Designing a minibinder against a Nocardioides sigma factor

A protein surface that mixes nonpolar and charged side chains poses a double problem: a partner must cover the greasy patches while leaving polar groups with water or a suitable counterpart. The site on this Nocardioides sigma factor was such a surface, largely helical, with aromatic and aliphatic residues among arginines and aspartates. All structures described here were computed, and every gain or loss was likewise an estimate from calculation rather than a measurement.

Target sequence: MTTTPPRPTVVPDALDDTLAHLVQRASVGDLEAFGELYDATAGPVYGLALDVLGDADLACEVVREAFAELWAYAPSWTPAHGPAAAWIVATTHRLAVAHVRTHGTAVPAGPSNAAPVLDGLDPDEQHAVRLVYFGGRTVSQVAHSTGTSDGVVAGRLGSALRAIRDAARRDDVA

Starting binder sequence: SNSPIMTFPDFIADFVKNLYEQGLLKKDEESIEEVSMFVKIHFPYLNKGYSLEDIKKEIKKQLDKL

Computed backbone of the complex, before any changes:
């Protein structure tokens, strides 16, 4: 997944081939390859964790956990599991959301750099989408932290999904 | 090894459960389409190799477990 909120761009094939190669080398104990994997992906991994958690110390913890898992499970990974970037992002997201669920209802302040990716939405809709659909929070957690009701948050999410669907249908002419 | 590798279906399973329990994803076709399009558009790194129809099928599969 993205290092930040979801993006419409496709992962370049050349980058994914490089990451898959590094994972395969790491799987047989190549620490230099693992270091290269870290260098290529730690920034995006941290960015994703920070976007979900809103806490730099917790995001750093997720980075350590993600790379520990990547090292430990590289021998089990194959291209049949999907792109290496997908595995890295899915692992990071799962760990970050697990921290959200463990550490309660803390909600990052305000909009992030995700705004360009969600350009069809007003700021309140972007905030709700980012925290609930991307960041693993519940409607109640977002409502509580932002001083509004479950109904208002759910309404924002419904409006956001309809807007995204409608925009996607206009682009589906091709 | 028997240790799990996080895959796109695993992500979808958690995503679907979270949204269904909150009433944000329902078992009707309109709801499934809206959420599937969201995933297609906003998780491009995760959904590489999965068409919109593949995403719909996976979401329906996970909903059937709930």
């Amino acid at each position: 997944m993205t290092t930040t909120p979801p993006r419409p761009t496709v992962v370049p094939d050349a980058l994914d081939d490089t990451l898959a190669h590094l994972v395969q080398r790491a799987s047989v104990g190549d620490l230099e390859a693992f270091g290269e994997l870290y260098d290529a992906t730690a920034g995006p991994v941290y960015g994703l964790a920070l976007d979900v958690l809103g806490d730099a110390d917790l995001a750093c913890e997720v980075v350590r956990e993600a790379f520990a898992e990547l090292w430990a499970y590289a021998p089990s990974w194959t291209p049949a599991h999907g792109p290496a970037a997908a595995w890295i992002v899915a692992t990071t997201h799962r760990l970050a959301v697990a921290h959200v669920r463990t550490h309660g209802t803390a909600v990052p302040a305000g909009p992030s750099n995700a705004a360009p990716v969600l350009d069809g939405l007003d700021p309140d809709e972007q905030h709700a989408v980012r925290l609930v659909y991307f960041g693993g929070r519940t409607v109640s957690q977002v409502a509580h932290s932002t001083g509004t009701s479950d109904g208002v948050v759910a309404g924002r999410l419904g409006s956001a999904l309809r807007a995204i669907r409608d925009a996607a249908r206009r682009d589906d002419v091709a | 090894s028997n240790s799990p590798i996080m895959t796109f279906p695993d992500f979808i399973a958690d995503f679907v459960k979270n949204l269904y329990e909150q009433g944000l994803l329902k078992k009707d076709e309109e709801s499934i389409e809206e959420v599937s399009m969201f995933v297609k558009i906003h998780f491009p790194y995760l959904n590489k190799g999965y068409s919109l129809e593949d995403i719909k099928k996976e979401i329906k599969k996970q909903l059937d477990k709930l």

The 66-residue binder met the target through an N-terminal loop, two helices and the loops following them. In each round, substitutions were made in the incumbent, the best design so far, and the variant was compared with it.

Round 1 tested F11W in the binder's first helix, where Phe11 rested against the target's His93. The substitution was predicted to be beneficial and was carried forward. Trp11 kept that contact, added a hydrogen bond to His93 and reached the target's Ala90. The indole probably suited the site because it combines a broad nonpolar face with an NH donor, which phenylalanine lacks.

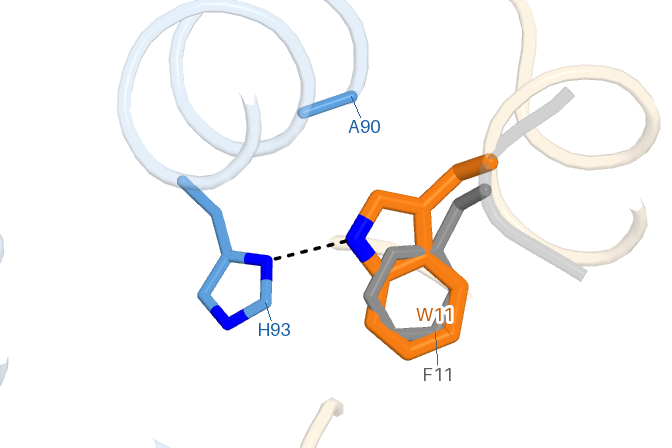
F11W near the target's Ala90 and His93, with the old side chain in gray, the new one in orange and target residues in blue. In every panel, a dashed line is a polar contact in that particular model; only those that persist from model to model count as bonds in the text.

Round 2 made K40N in the second helix, at a lysine with no persistent target contact. The calculation disfavored it. Asn40 made no lasting contact either, and the binder's Trp11 lost touch with the target's Ala90. Asparagine's poorer helix propensity may have mattered, but the contacts gave no direct explanation.

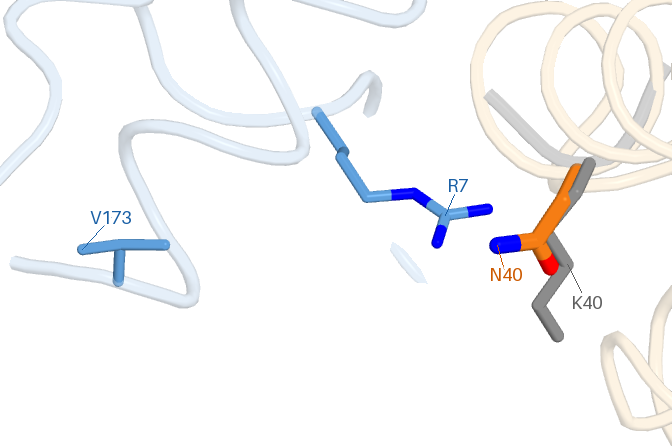
K40N with the target's Arg7 and Val173.

In round 3, F15V replaced a first-helix phenylalanine that only grazed the target's Tyr133. This was predicted to be deleterious. Val15 had no stable contact with the target, and the binder's Leu24 also came away from Tyr133. A short, branched side chain was presumably unable to fill the space beside that ring.

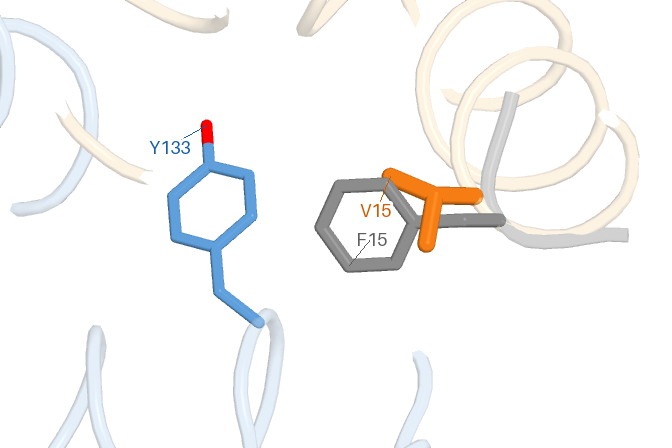
F15V beside the target's Tyr133.

Round 4 introduced I5F in the N-terminal loop, where Ile5 nestled among the target's Tyr73, Ser76, Trp77, His81 and Trp87. The variant was disfavored by the calculation. Phe5 touched the same residues, while the binder's Trp11 lost the target's Ala90. The local contacts did not explain the result, although a rigid ring may have fitted this aromatic pocket less comfortably than isoleucine.

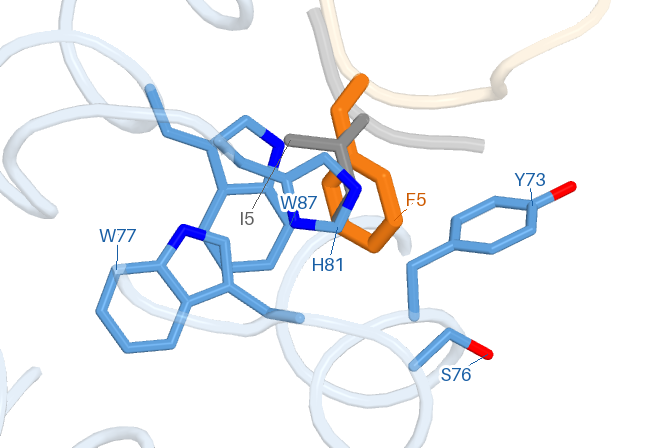
I5F among the target's Tyr73, Ser76, Trp77, His81 and Trp87.

Round 5 examined L19R, at a first-helix leucine lying against the target's Tyr133. It was predicted to be severely damaging. Arg19 still touched Tyr133 and formed hydrogen bonds to the target backbone at Val132 and Tyr133. Those bonds probably could not repay the cost of drawing a charged group out of water into a nonpolar patch.

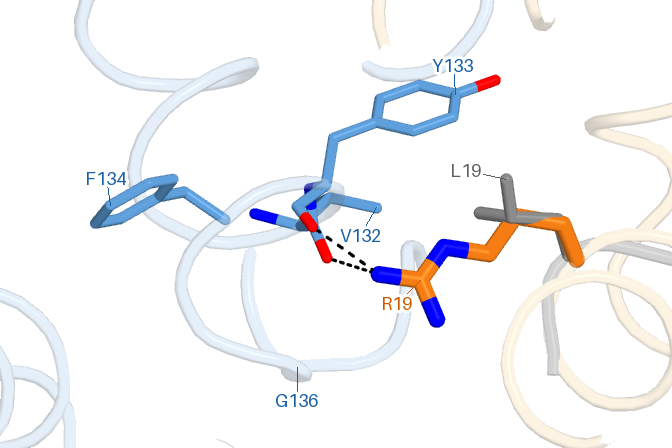
L19R with the target's Val132, Tyr133, Phe134 and Gly136.

Round 6 brought Y45M to the loop after the second helix. Tyr45 lay along the target's Val10, Val11 and Pro12 and hydrogen-bonded to the backbone of Val11 and Asp13. The calculation favored the substitution, and the variant became the incumbent. Met45 gave up the hydrogen bonds and packed against the target's Val11 and Val89. Its flexible, nonpolar chain may have settled between these valines more easily than a ring could.

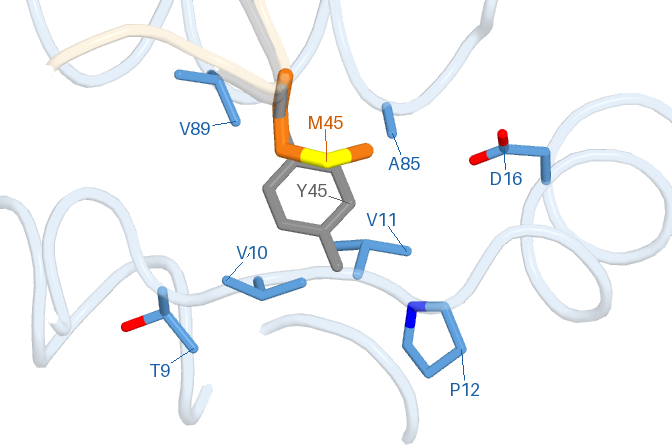
Y45M with nearby target residues, including Val10, Val11, Pro12 and Val89.

Round 7 combined M6F/H42F. Met6, in the N-terminal loop, contacted the target's Ala90 and Arg94, while His42, in the second helix, touched the target's Val117. The pair was strongly disfavored by the calculation. No reliable binding arrangement emerged, so new contacts could not be assigned, and this round alone could not apportion the blame.

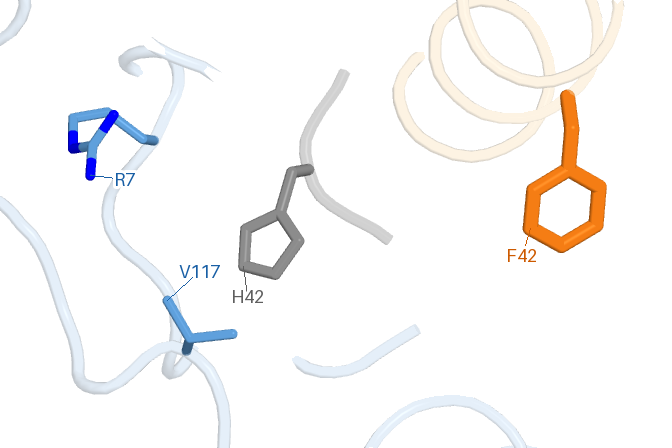
H42F near the target's Arg7 and Val117, with the variant superimposed on the earlier design's pose.

In round 8, E34N altered a second-helix glutamate that lay against the target's Leu161 and Arg165 and formed a salt bridge with the latter. The prediction was that it would be damaging. Asn34 still touched Arg165, now through a hydrogen bond, but no longer reached Leu161. The binder shifted, gaining some contacts around its Phe43 and Met45 but losing others, including the salt bridge from its Asp14 to the target's Arg101. A shorter, neutral amide was probably a poor replacement for a carboxylate beside arginine.

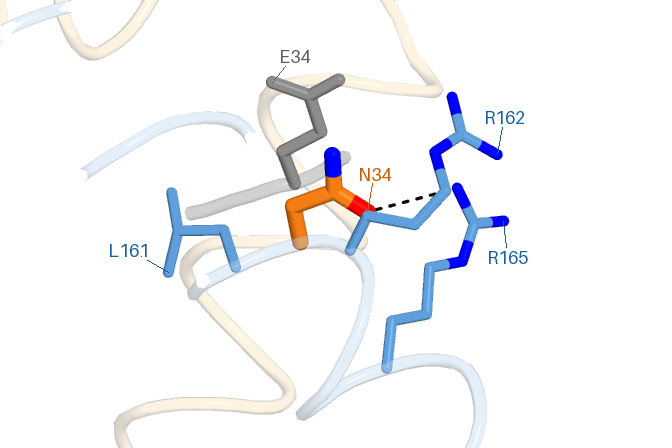
E34N with the target's Leu161, Arg162 and Arg165.

Round 9 tried H42F alone, replacing the histidine that touched the target's Val117. It was predicted to be highly deleterious. Phe42 met the target's Leu118 and Phe134 in a shifted pose, and the binder's Ile5, Trp11 and Asp14 lost their respective contacts with the target's Tyr73, Ala90 and Arg101. The larger, nonpolar ring apparently could not be accommodated without disturbing distant parts of the interface.

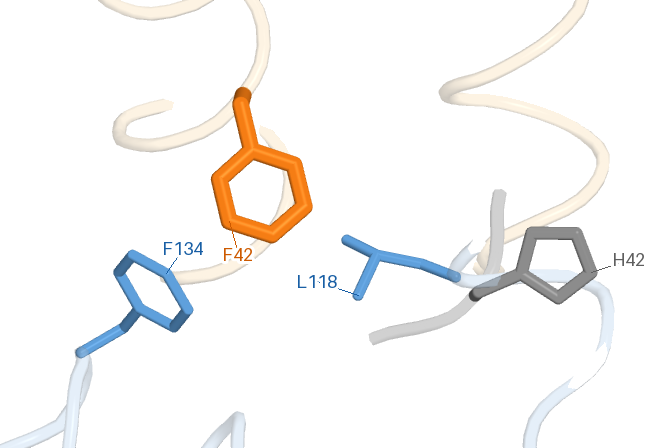
H42F with the target's Leu118 and Phe134, the old binder superimposed on the new pose.

Round 10 paired H42F/N47E, changing the histidine beside the target's Val117 and a loop asparagine with no regular target partner. The calculation disfavored this heavily and yielded no trustworthy pose. Given round 9, Phe42 was the likelier cause, and Glu47 did not compensate for it.

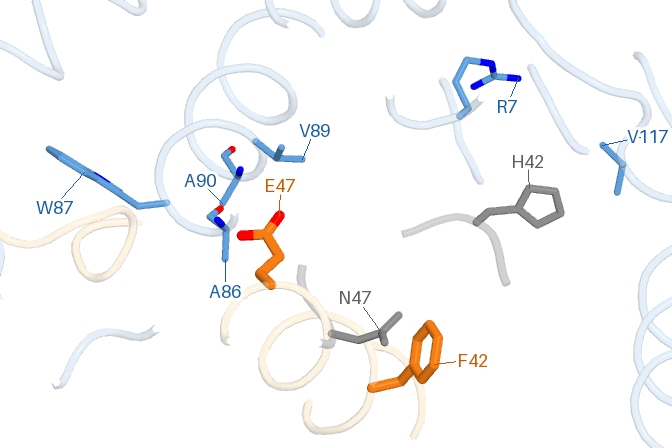
H42F/N47E with target residues including Ala86, Val89, Ala90 and Val117, the variant superimposed on the earlier design's pose.

Round 11 tested F15Y/N47E. In the incumbent, Phe15 rested on the target's Tyr133, and Asn47 had no lasting contact. The combination was predicted to be advantageous, and both substitutions were retained. Tyr15 preserved the packing and added a hydrogen bond to the backbone of Tyr133, while Glu47 found no steady partner. Elsewhere, the binder's Gln22 lost its hydrogen bond to the target's Val139, and its Leu24 and Met37 parted from the target's Leu157 and Arg165. Keeping the ring while adding a hydroxyl offered a plausible explanation, consistent with F15V, but neither substitution was tested alone.

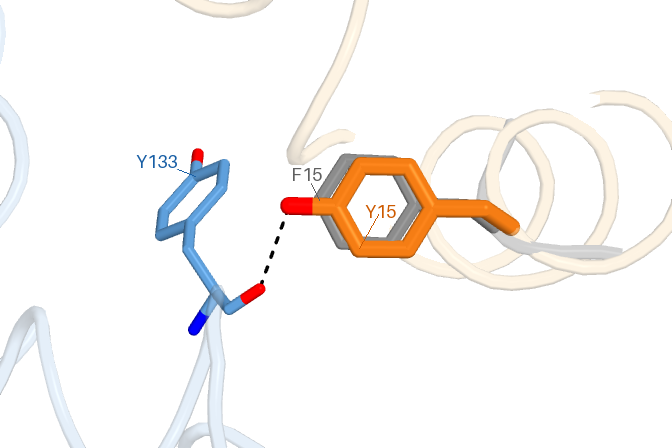
F15Y beside the target's Tyr133.

Round 12 made E30S/M45F. The second-helix Glu30 packed against the target's Arg165 and formed a salt bridge with it, and Met45 contacted the target's Val11, Ala85 and Val89. Together the substitutions were predicted to be deleterious. Ser30 offered Arg165 only a hydrogen bond, and Phe45 kept Ala85 and Val89 but lost Val11. The missing charge, the return to a stiff ring, or both could have been responsible.

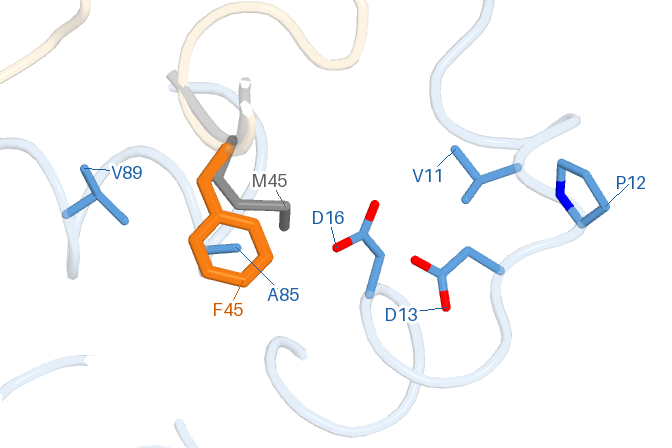
M45F with nearby target residues, including Val11, Ala85 and Val89.

In round 13, N2S changed a residue near the binder's N terminus that had no consistent target contact. The calculation disfavored it. Ser2 was similarly unengaged, so the contacts left the result unexplained.

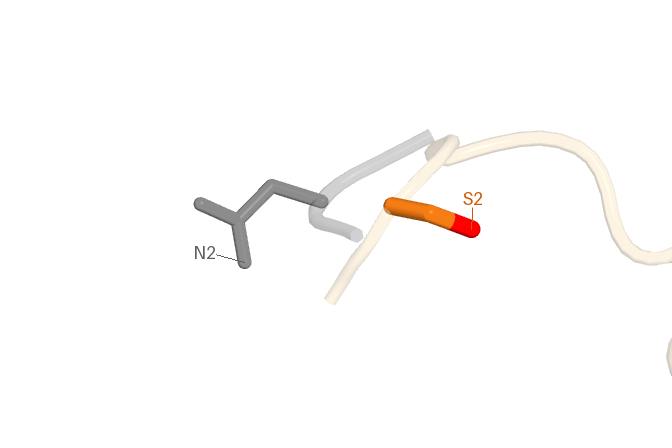
N2S, with no target residue close enough to be drawn.

Round 14 introduced K48F at a loop lysine that formed a salt bridge with the target's Asp16. This was predicted to be very damaging. In a shifted pose, Phe48 packed against the target's Pro12, Leu15 and Ala85, and the binder's Tyr50 reached the target's Pro83. The added nonpolar contact apparently did not make up for the lost charge pair.

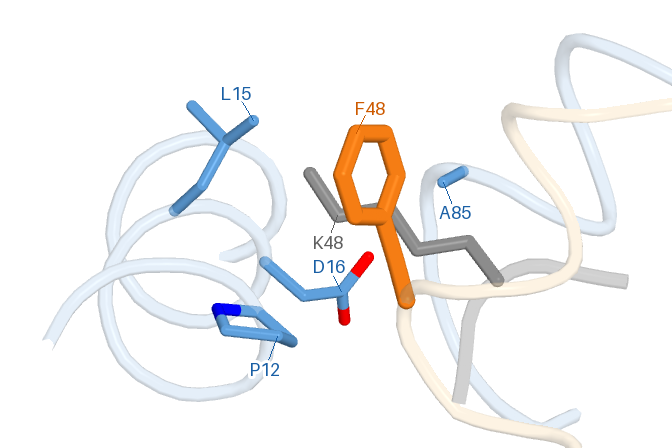
K48F with the target's Pro12, Leu15, Asp16 and Ala85, the old binder superimposed on the new pose.

Round 15 applied H42F to the incumbent now carrying Tyr15 and Glu47, in which His42 still touched the target's Val117. The substitution was strongly disfavored by the calculation, and the binder could not be placed with confidence. Phenylalanine thus seemed poorly suited to this position in every background tried.

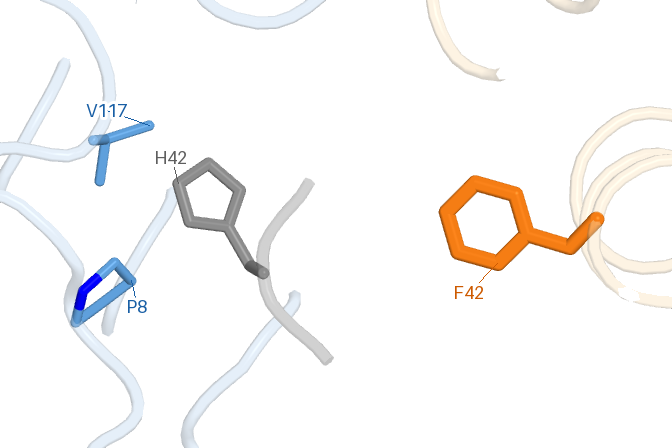
H42F near the target's Pro8 and Val117, with the variant superimposed on the earlier design's pose.

Round 16 tested K48A, removing the lysine paired with the target's Asp16. The predicted effect was sharply deleterious. Ala48 merely brushed the target's Pro12. The binder's Tyr50 gained the target's Pro83, but its Glu33 and Leu46 lost packing against the target's Arg165 and Ala90. Since both a large and a small nonpolar replacement fared badly, the lysine's charge was probably what mattered.

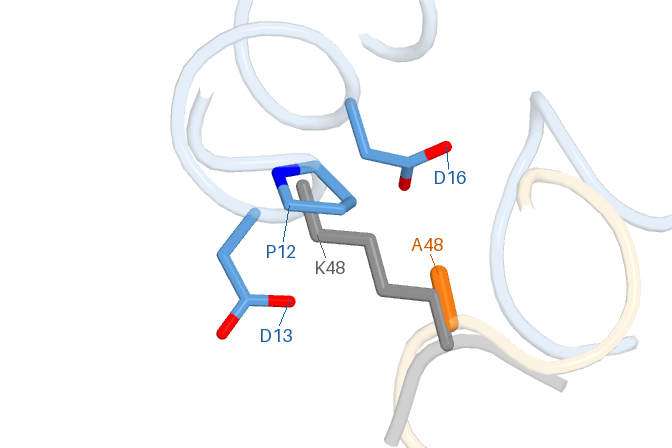
K48A with the target's Pro12, Asp13 and Asp16.

The best design overall was the incumbent from round 11, carrying F11W/F15Y/Y45M/N47E. The calculation favored it by a wide margin over the starting binder and modelled its interface with confidence.

Final binder sequence: SNSPIMTFPDWIADYVKNLYEQGLLKKDEESIEEVSMFVKIHFPMLEKGYSLEDIKKEIKKQLDKL

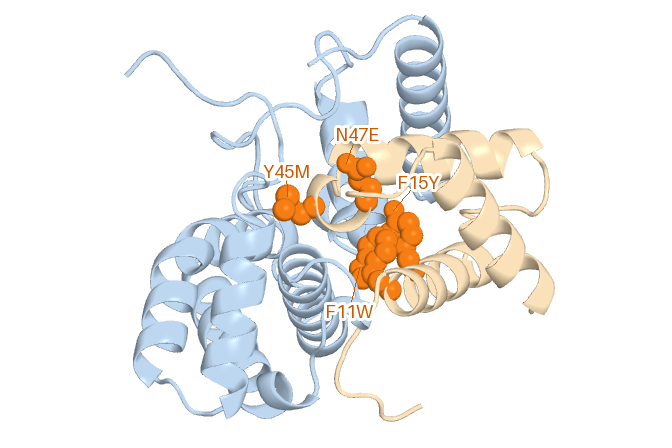
The whole final complex, with the target in pale blue, the binder in pale orange and the side chains that differ from the start as orange spheres.

For this target, the predictions favored fitted nonpolar packing supported by well-placed polar groups. The binder's Ile5 occupied the aromatic pocket around the target's Trp77 and Trp87, Trp11 supplied a ring and a hydrogen bond to the target's His93, and a flexible Met45 bridged the target's Val11 and Val89. Around the target's Tyr133, the preferred binder residues were an aromatic at position 15, tyrosine in the best design, and leucine at 19, alongside the unaltered Leu24 and Phe38. Complementary charges were favored too: the binder's Lys48 opposite the target's Asp16, and Glu34, perhaps also Glu30, opposite the target's Arg165. The calculations argued most strongly against arginine at binder position 19, phenylalanine in place of His42 and nonpolar replacements for Lys48, even where those substitutions created new contacts.